# Mutating a nanobody against an LprI-like protein

The target is a bacterial protein containing a lysozyme inhibitor LprI-like N-terminal domain; the sequence shown may be just one domain. The binding site is mostly helical, with nonpolar side chains beside polar and acidic ones, and includes a loop.

Target sequence: MKCYPALLLLLATTAAQAGDDCNEPTTQAAMNICAMQDYARADAALNAAYKKLVSTLDKAQLGRLKTAQRAWIGFRDAQCDYEAGAYEGGSIAPLIHSGCLSTLTEQRTKALTALLDMP

Starting nanobody (VHH): EVQLVESGGGLVQAGGSLRLSCAASGSISFFNPRRWYRQAPGKQRELVASIIAGIYTNYVDSVKGRFTISRDNAENTLYLQMNSLKPEDTAVYYCWDGRIGIGGPEYWGQGTQVTVSS

Predicted starting complex, target first:
């Protein structure tokens, strides 16, 4: 069993200051930090879209959305653990994990935003 | 939208070398995996080489030690250096650009023919 989460939680707060070189990071550590920053931005955008959609819903529809979002979170986490697992033990594994999280989160934000455009 | 255009293919004798280029129009993220595929007549398209983040490379066994995938410092061109070419390397070669993570957008070039004569 691999334990990724404990170390990632502590270092997320420092990633906000490393953004100045993320167009051309030169070390694996810098690449991993920049990928975590990309995910943090994607996650913030998802949360904003989710809150906006929630504000339009009655109680019954809010319950359905919450159920769907929990299922999606479970899928996202399992899928990205699987994809990063192909690189288990390698220094690139956190990059693959964060990149996967970013991609799935951006897709989910796009889907939630499209629901806001429905009459 | 990203458009990919391959060049550098052609006819070469066995043992020779070619360098394929793939120029991209549009913005390509540094972290995107980039790949070369090839398709020989009557065969399925196969992965030849991949590069992630400019440093993590993989190759199909049949080309290891002979082919090198790289990208230039300007970041919009992908290369495949092909040395010690064999007749079995004859194929249409395609470049590919995608995203880390399932379901992300992906783009294909039109392909460039490589023919290795014995």

Residues are numbered sequentially along each chain, not by an antibody scheme. All structures, and all judgments of whether a mutation helps or hurts binding, are computed rather than measured.

All three binding loops meet the target. In CDR1, Phe30 and Phe31 lie against target Pro25 and Met31, with Phe31 also reaching Cys34 and Leu95. In CDR2, Ile52 contacts target Ile92 and Ile96, and Tyr56 contacts Tyr87 and Ile92. In CDR3, Arg99 forms a salt bridge with target Glu106, while Ile100 through Gly103 make backbone hydrogen bonds.

Each design is made from, and compared with, the best so far, called the reference.

## Design 1: Phe30Tyr and Ile102Leu

With Phe30Tyr and Ile102Leu, predicted binding gets much worse. Tyrosine adds a hydroxyl to a ring resting on nonpolar target Pro25 and Met31. Leucine moves the branch point of a residue that lies against target Gln79 and hydrogen-bonds to Glu83 through its backbone. Either could disturb the fit, but the variant cannot be placed reliably on the target, so its contacts are unknown. The starting nanobody remains the reference.

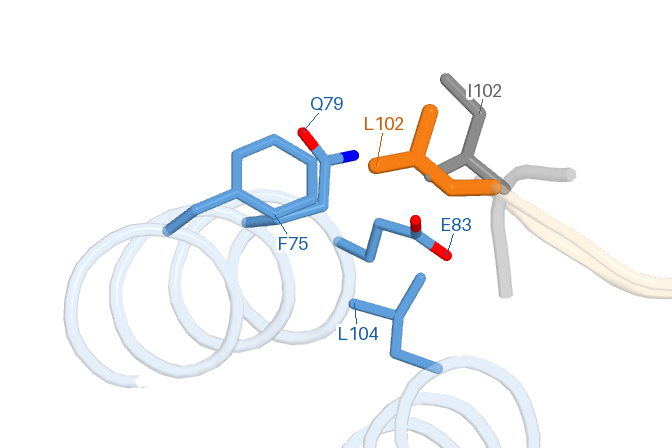
Ile102Leu, overlaid on the reference pose near target Phe75, Gln79, Glu83 and Leu104, with the old side chain gray, the new one orange and target residues blue. Only one of the repeated predictions is pictured each time, with dashes for its possible hydrogen bonds; the text follows the consensus of the predictions, so the two can differ.

## Design 2: Ile102Leu and Gly103Arg

Once Ile102Leu is paired with Gly103Arg, binding is expected to fall far below the reference. Binder Gly103 makes a backbone hydrogen bond to target Gln107, and arginine adds bulk and charge there. No dependable complex emerges. Ile102Leu is a shared suspect with Design 1, but it is never tested alone.

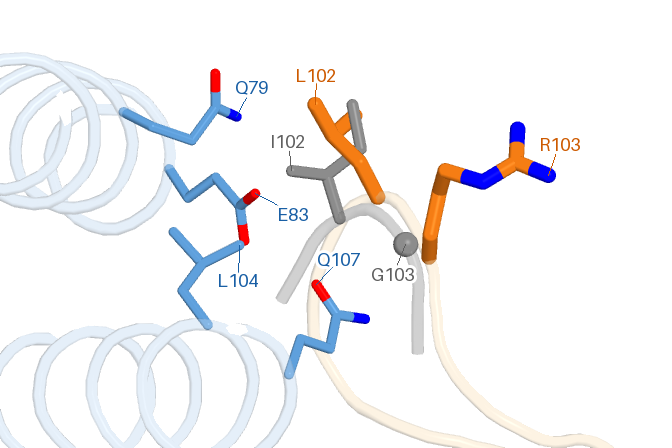
Ile102Leu and Gly103Arg beside target Gln79, Glu83, Leu104 and Gln107.

## Design 3: Pro33Phe, Ala53Gly and Tyr56Phe

The binder bearing Pro33Phe, Ala53Gly and Tyr56Phe is predicted to stick to the target better than the reference. Pro33 has no steady target contact, whereas Phe33 just reaches target Tyr87 and Ile96. Ala53 grazes target Met31 and Leu95; Gly53 grazes only Met31. Phe56, lacking the hydroxyl, stays against target Ile92 but no longer packs with Tyr87. Elsewhere, binder Arg99 gains packing against target Thr103.

A new ring near a hydrophobic patch is a plausible benefit, though these small contact changes cannot single out a cause. All three mutations carry forward into the new reference.

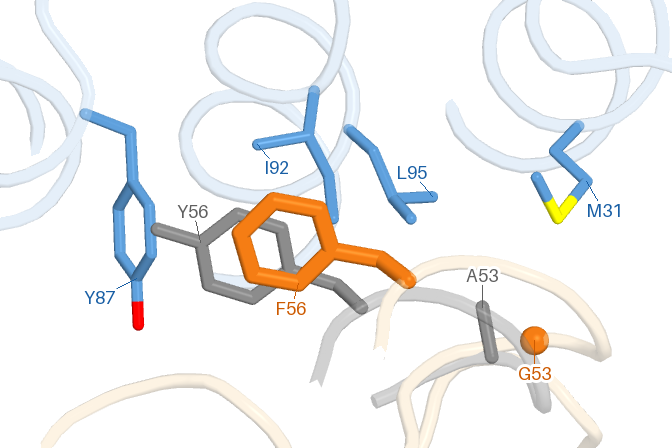
Tyr56Phe and Ala53Gly with target Met31, Tyr87, Ile92 and Leu95.

## Design 4: Ile52Lys and Gly101Lys

Predicted affinity for the Ile52Lys and Gly101Lys variant drops sharply. Ile52 rests on target Ile92, an unpromising neighbor for a charge. Gly101 skims target Glu83, Cys100 and Thr103; lysine might pair with the glutamate, but may have no room. Without a reliable bound structure these remain inferences, and neither mutation is kept.

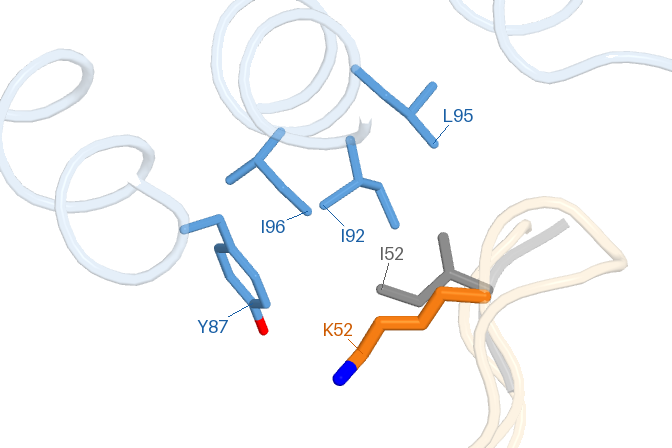
Ile52Lys, overlaid on the reference pose, with target Tyr87, Ile92, Leu95 and Ile96.

## Design 5: Arg99Asn and Ile102Trp

When it comes to Arg99Asn with Ile102Trp, modelled binding gets far worse. Arg99 packs against and hydrogen-bonds to target Thr103, besides its salt bridge with Glu106. Short, neutral asparagine cannot supply that bridge. Tryptophan may also displace the backbone of Ile102, which now bonds to both target Glu83 and Gln107. The variant's placement is uncertain, and the reference stands.

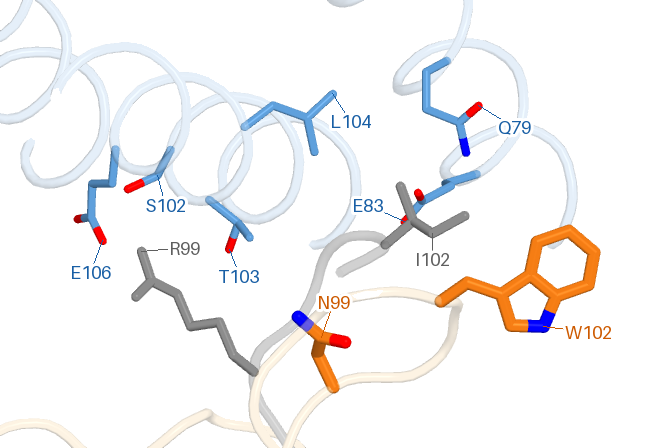
Ile102Trp and Arg99Asn, overlaid on the reference pose, near target Gln79, Glu83, Thr103 and Glu106.

## Design 6: Phe31Trp, Gly101Leu and Ile102Thr

With Phe31Trp, Gly101Leu and Ile102Thr in place, binding is expected to decrease greatly. Phe31 sits among target Met31, Cys34, Ala35 and Leu95. Enlarging both it and Gly101 may crowd the interface, while threonine offers target Gln79 less nonpolar surface. No trustworthy structure separates these possibilities, and all three mutations are dropped.

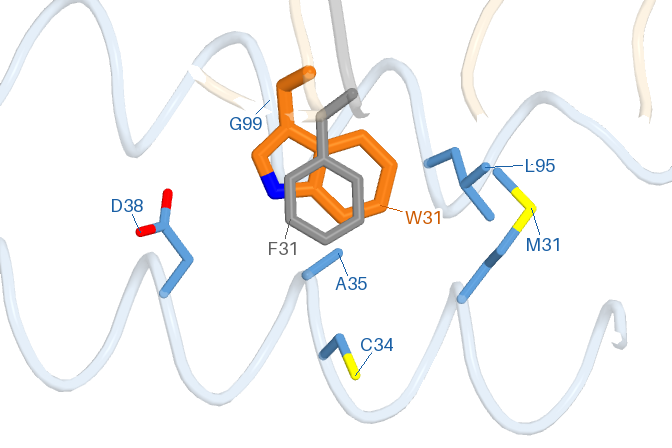
Phe31Trp among target Met31, Cys34, Ala35, Asp38 and Leu95.

## Design 7: Phe31Ser, Gly101Ala and Gly104Leu

The binder carrying Phe31Ser, Gly101Ala and Gly104Leu is predicted to hold the target far less well, and its position is unresolved. Serine gives up the ring's hydrophobic surface. The other mutations add side chains where CDR3 runs close to the target, with Gly104 brushing Thr103 and Gln107. Glycine permits backbone angles that other residues resist, so the loop's shape may suffer too. The reference is unchanged.

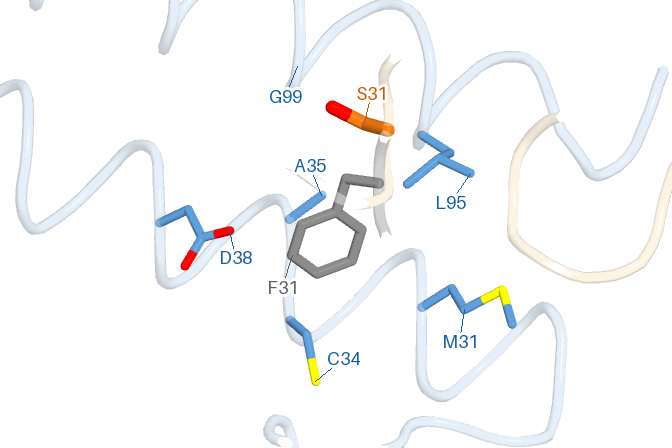
Phe31Ser with target Met31, Cys34, Ala35, Asp38 and Leu95.

## Design 8: Phe30Tyr and Ile100Leu

Computed affinity for the Phe30Tyr and Ile100Leu variant goes down steeply. Ile100 lies against target Ile96 and Gly99, and its backbone bonds to Thr103. Leucine is similarly hydrophobic but branches differently, while Tyr30 again adds a hydroxyl near target Pro25 and Met31. These apparently conservative mutations yield no well-defined complex, and neither is retained.

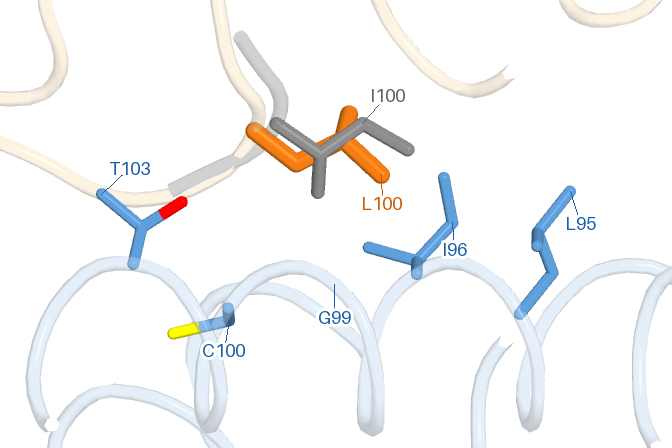
Ile100Leu beside target Leu95, Ile96, Gly99, Cys100 and Thr103.

## Design 9: Phe30Val, Gly53Ile and Ile102Asp

For Phe30Val, Gly53Ile and Ile102Asp, predicted binding gets much weaker. Valine may fall short of target Pro25 and Met31, and isoleucine adds bulk where Gly53 grazes Met31. Aspartate would bring a negative charge near target Glu83. Repulsion is a reasonable guess, though the new contacts cannot be established. Design 3 remains the reference.

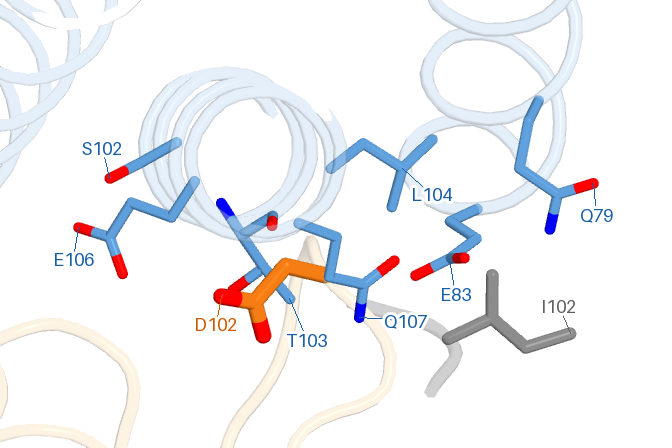
Ile102Asp, overlaid on the reference pose, near target Gln79, Glu83, Glu106 and Gln107.

## Design 10: Phe56Leu and Ile100Leu

Once Phe56Leu and Ile100Leu are combined, binding is expected to decline heavily, with no settled arrangement on the target. Leu56 removes the ring that covers target Ile92. Ile100Leu appears in a second large loss, suggesting that isoleucine's shape matters against target Ile96 and Gly99, although its partner mutation could be responsible each time. Both are discarded.

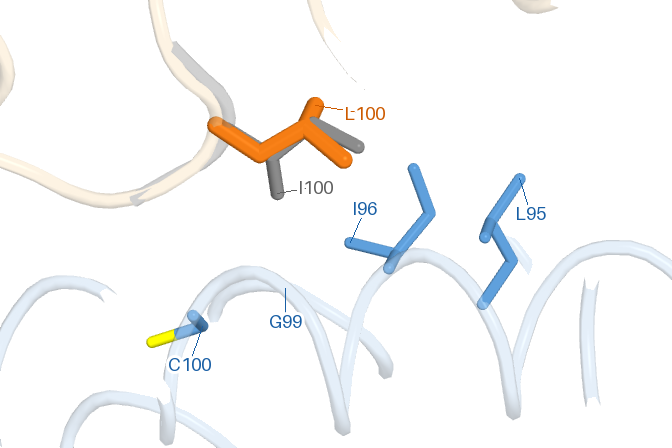
Ile100Leu with target Leu95, Ile96, Gly99 and Cys100.

## Design 11: Ile52Tyr and Phe56Arg

The binder bearing Ile52Tyr and Phe56Arg is predicted to stick far worse than the reference. Both original side chains press against target Ile92. A larger ring and a charged group probably suit this hydrophobic spot poorly, although the complex is too uncertain to show how. The reference stays.

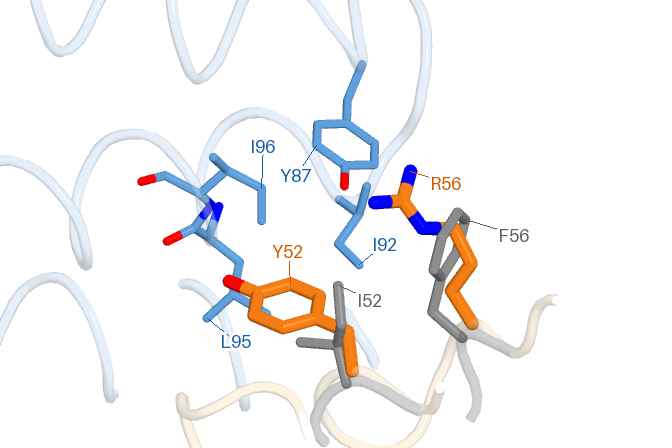
Ile52Tyr and Phe56Arg, overlaid on the reference pose, with target Tyr87, Ile92, Leu95 and Ile96.

## Design 12: Phe31Tyr, Arg99Trp and Gly101Ala

Predicted affinity for the Phe31Tyr, Arg99Trp and Gly101Ala variant falls a long way. Tyrosine adds polarity near target Cys34 and Leu95, tryptophan cannot form the salt bridge to target Glu106, and alanine may constrain CDR3. There is no reliable geometry from which to apportion the loss, and none carries forward.

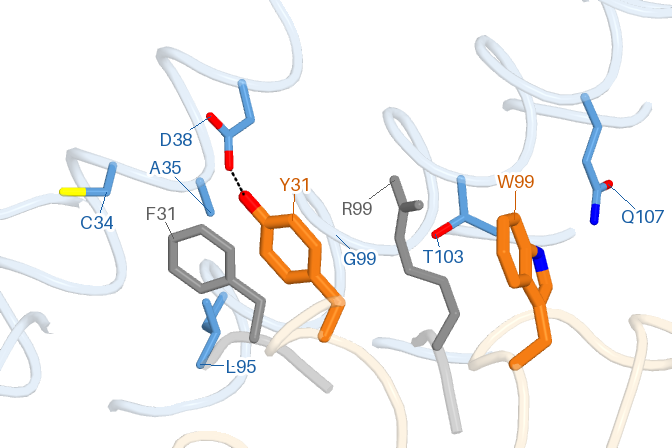
Phe31Tyr and Arg99Trp near target Cys34, Asp38, Leu95 and Thr103.

## Design 13: Phe31Leu and Gly54Pro

With Phe31Leu and Gly54Pro, predicted binding gets better. Where Phe31 contacts target Met31, Cys34, Ala35 and Leu95, Leu31 lies against Ala35 and Asp38. Binder Phe30 now picks up target Cys34, Ala35 and Leu95, so the hydrophobic patch keeps an aromatic cover. Gly54 only brushes target Met31, whereas Pro54 rests against Thr27.

The smaller leucine may make room for its neighbor, and proline may stiffen CDR2 while adding contact. Their contributions cannot be separated. Both carry forward, and this design becomes the reference.

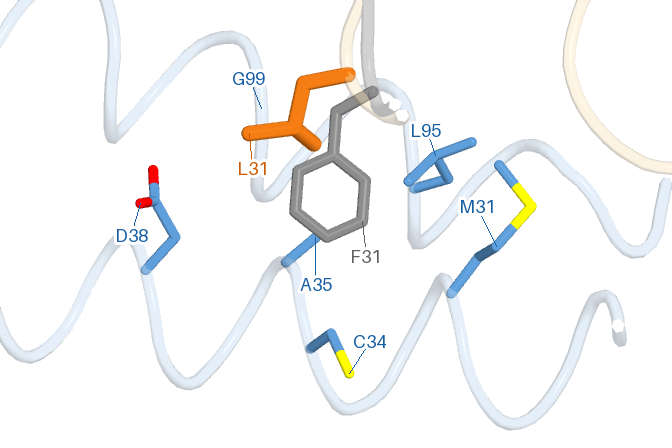
Phe31Leu among target Met31, Cys34, Ala35, Asp38 and Leu95.

## Design 14: Phe56Met and Gly103Leu

Once Phe56Met and Gly103Leu are introduced, binding is expected to decrease sharply. In the current reference, Phe56 contacts target Tyr87 and Ile92; methionine keeps only Ile92. Leu103 preserves the backbone hydrogen bond to target Gln107, but binder Ile102 loses its own bond to that residue, suggesting a shift in CDR3. Design 3 improves despite losing Tyr87 packing, so that loss alone is a doubtful explanation. Neither mutation is kept.

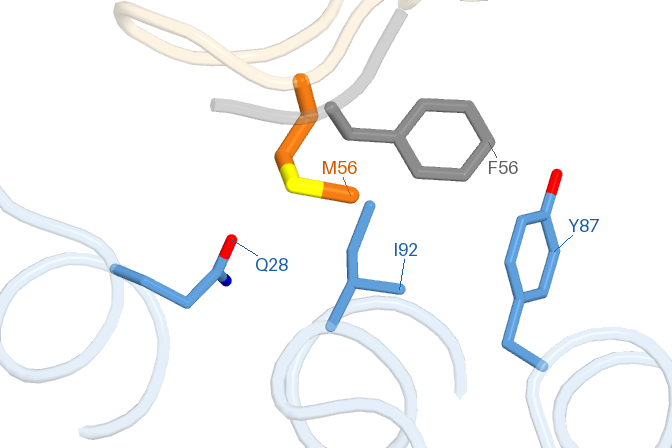
Phe56Met beside target Gln28, Tyr87 and Ile92.

## Design 15: Leu31Gln and Gly104Ala

The binder with Leu31Gln and Gly104Ala is predicted to grip the target much more weakly. Gln31 stays against target Ala35 and trades packing with Asp38 for a hydrogen bond. Ala104, like glycine, lightly contacts target Thr103 and Gln107.

Other residues lose more. Binder Arg99 gives up the salt bridge to target Asp38 and hydrogen bond to Ser102 that it makes in this reference, and Ile102 loses its backbone bond to target Gln107. Glutamine may compete with Arg99 for Asp38, or alanine may nudge CDR3. A new hydrogen bond must be weighed against those lost nearby, and the reference stands.

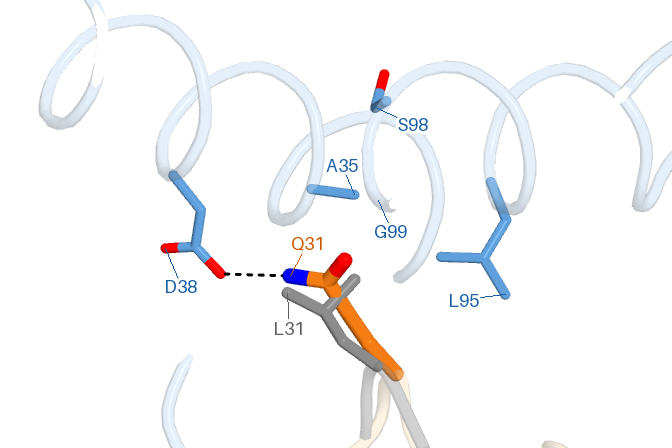
Leu31Gln with target Ala35, Asp38, Leu95, Ser98 and Gly99.

## Design 16: Gly101Arg and Ile102Val

Modelled affinity for the Gly101Arg and Ile102Val variant goes far down. Gly101 skims target Glu83, Cys100, Thr103 and Leu104, so arginine's bulk may outweigh any attraction to the glutamate. Valine trims the side chain that meets target Gln79. No credible bound arrangement is available to check either idea, and both mutations are dropped.

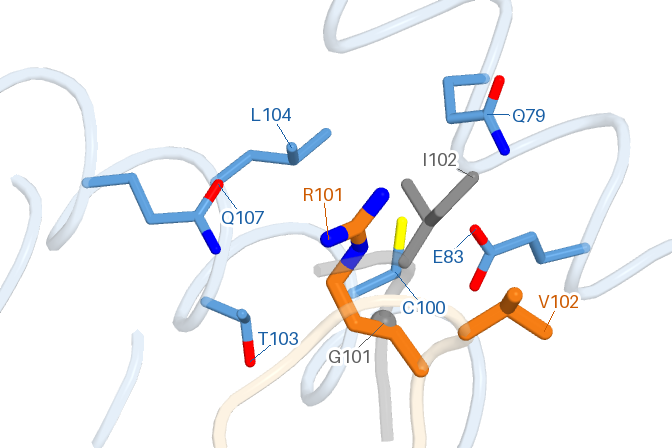
Gly101Arg and Ile102Val near target Gln79, Glu83, Cys100, Thr103, Leu104 and Gln107.

## The final design

Design 13 is the best overall, with predicted binding far better than the start. It carries Phe31Leu, Pro33Phe, Ala53Gly, Gly54Pro and Tyr56Phe, and its interface is modelled with confidence.

Final sequence: EVQLVESGGGLVQAGGSLRLSCAASGSISFLNFRRWYRQAPGKQRELVASIIGPIFTNYVDSVKGRFTISRDNAENTLYLQMNSLKPEDTAVYYCWDGRIGIGGPEYWGQGTQVTVSS

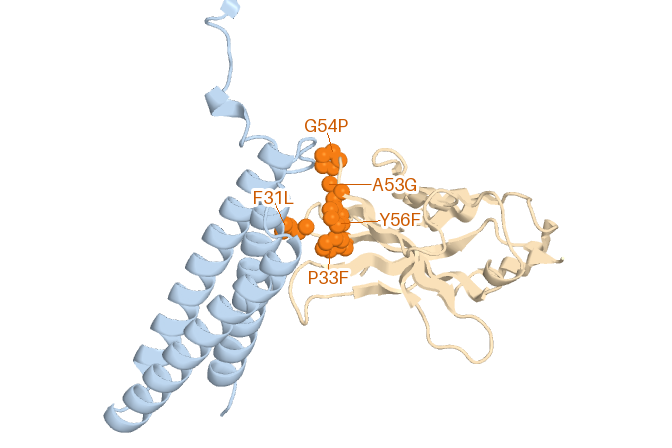
The final complex, with the target pale blue, the binder pale orange and side chains that differ from the start as orange spheres.

## What this target wants from a binder

The predictions favor hydrophobic contacts from CDR1 and CDR2. Aromatic Phe30 covers target Pro25, Met31, Cys34, Ala35 and Leu95, with the smaller Leu31 beside it. The rings of Phe33 and Phe56 share target Tyr87 and reach Ile96 and Ile92, respectively. Aliphatic Ile52 meets target Leu95, and compact Pro54 meets Thr27.

In CDR3, they favor the original residues. Long, positive Arg99 bridges target Asp38 and Glu106 and hydrogen-bonds to Ser102 and Thr103. The branched Ile100 and Ile102 supply packing, and their backbones, with that of Gly103, bond to target Thr103, Glu83 and Gln107.

The predictions argue against replacing binder glycines 101, 103 and 104, removing the charge of Arg99, reshaping the CDR3 isoleucines, or putting polar or charged groups at binder positions 30, 31, 52 and 56. Because every design combines mutations, each single-position preference remains an inference.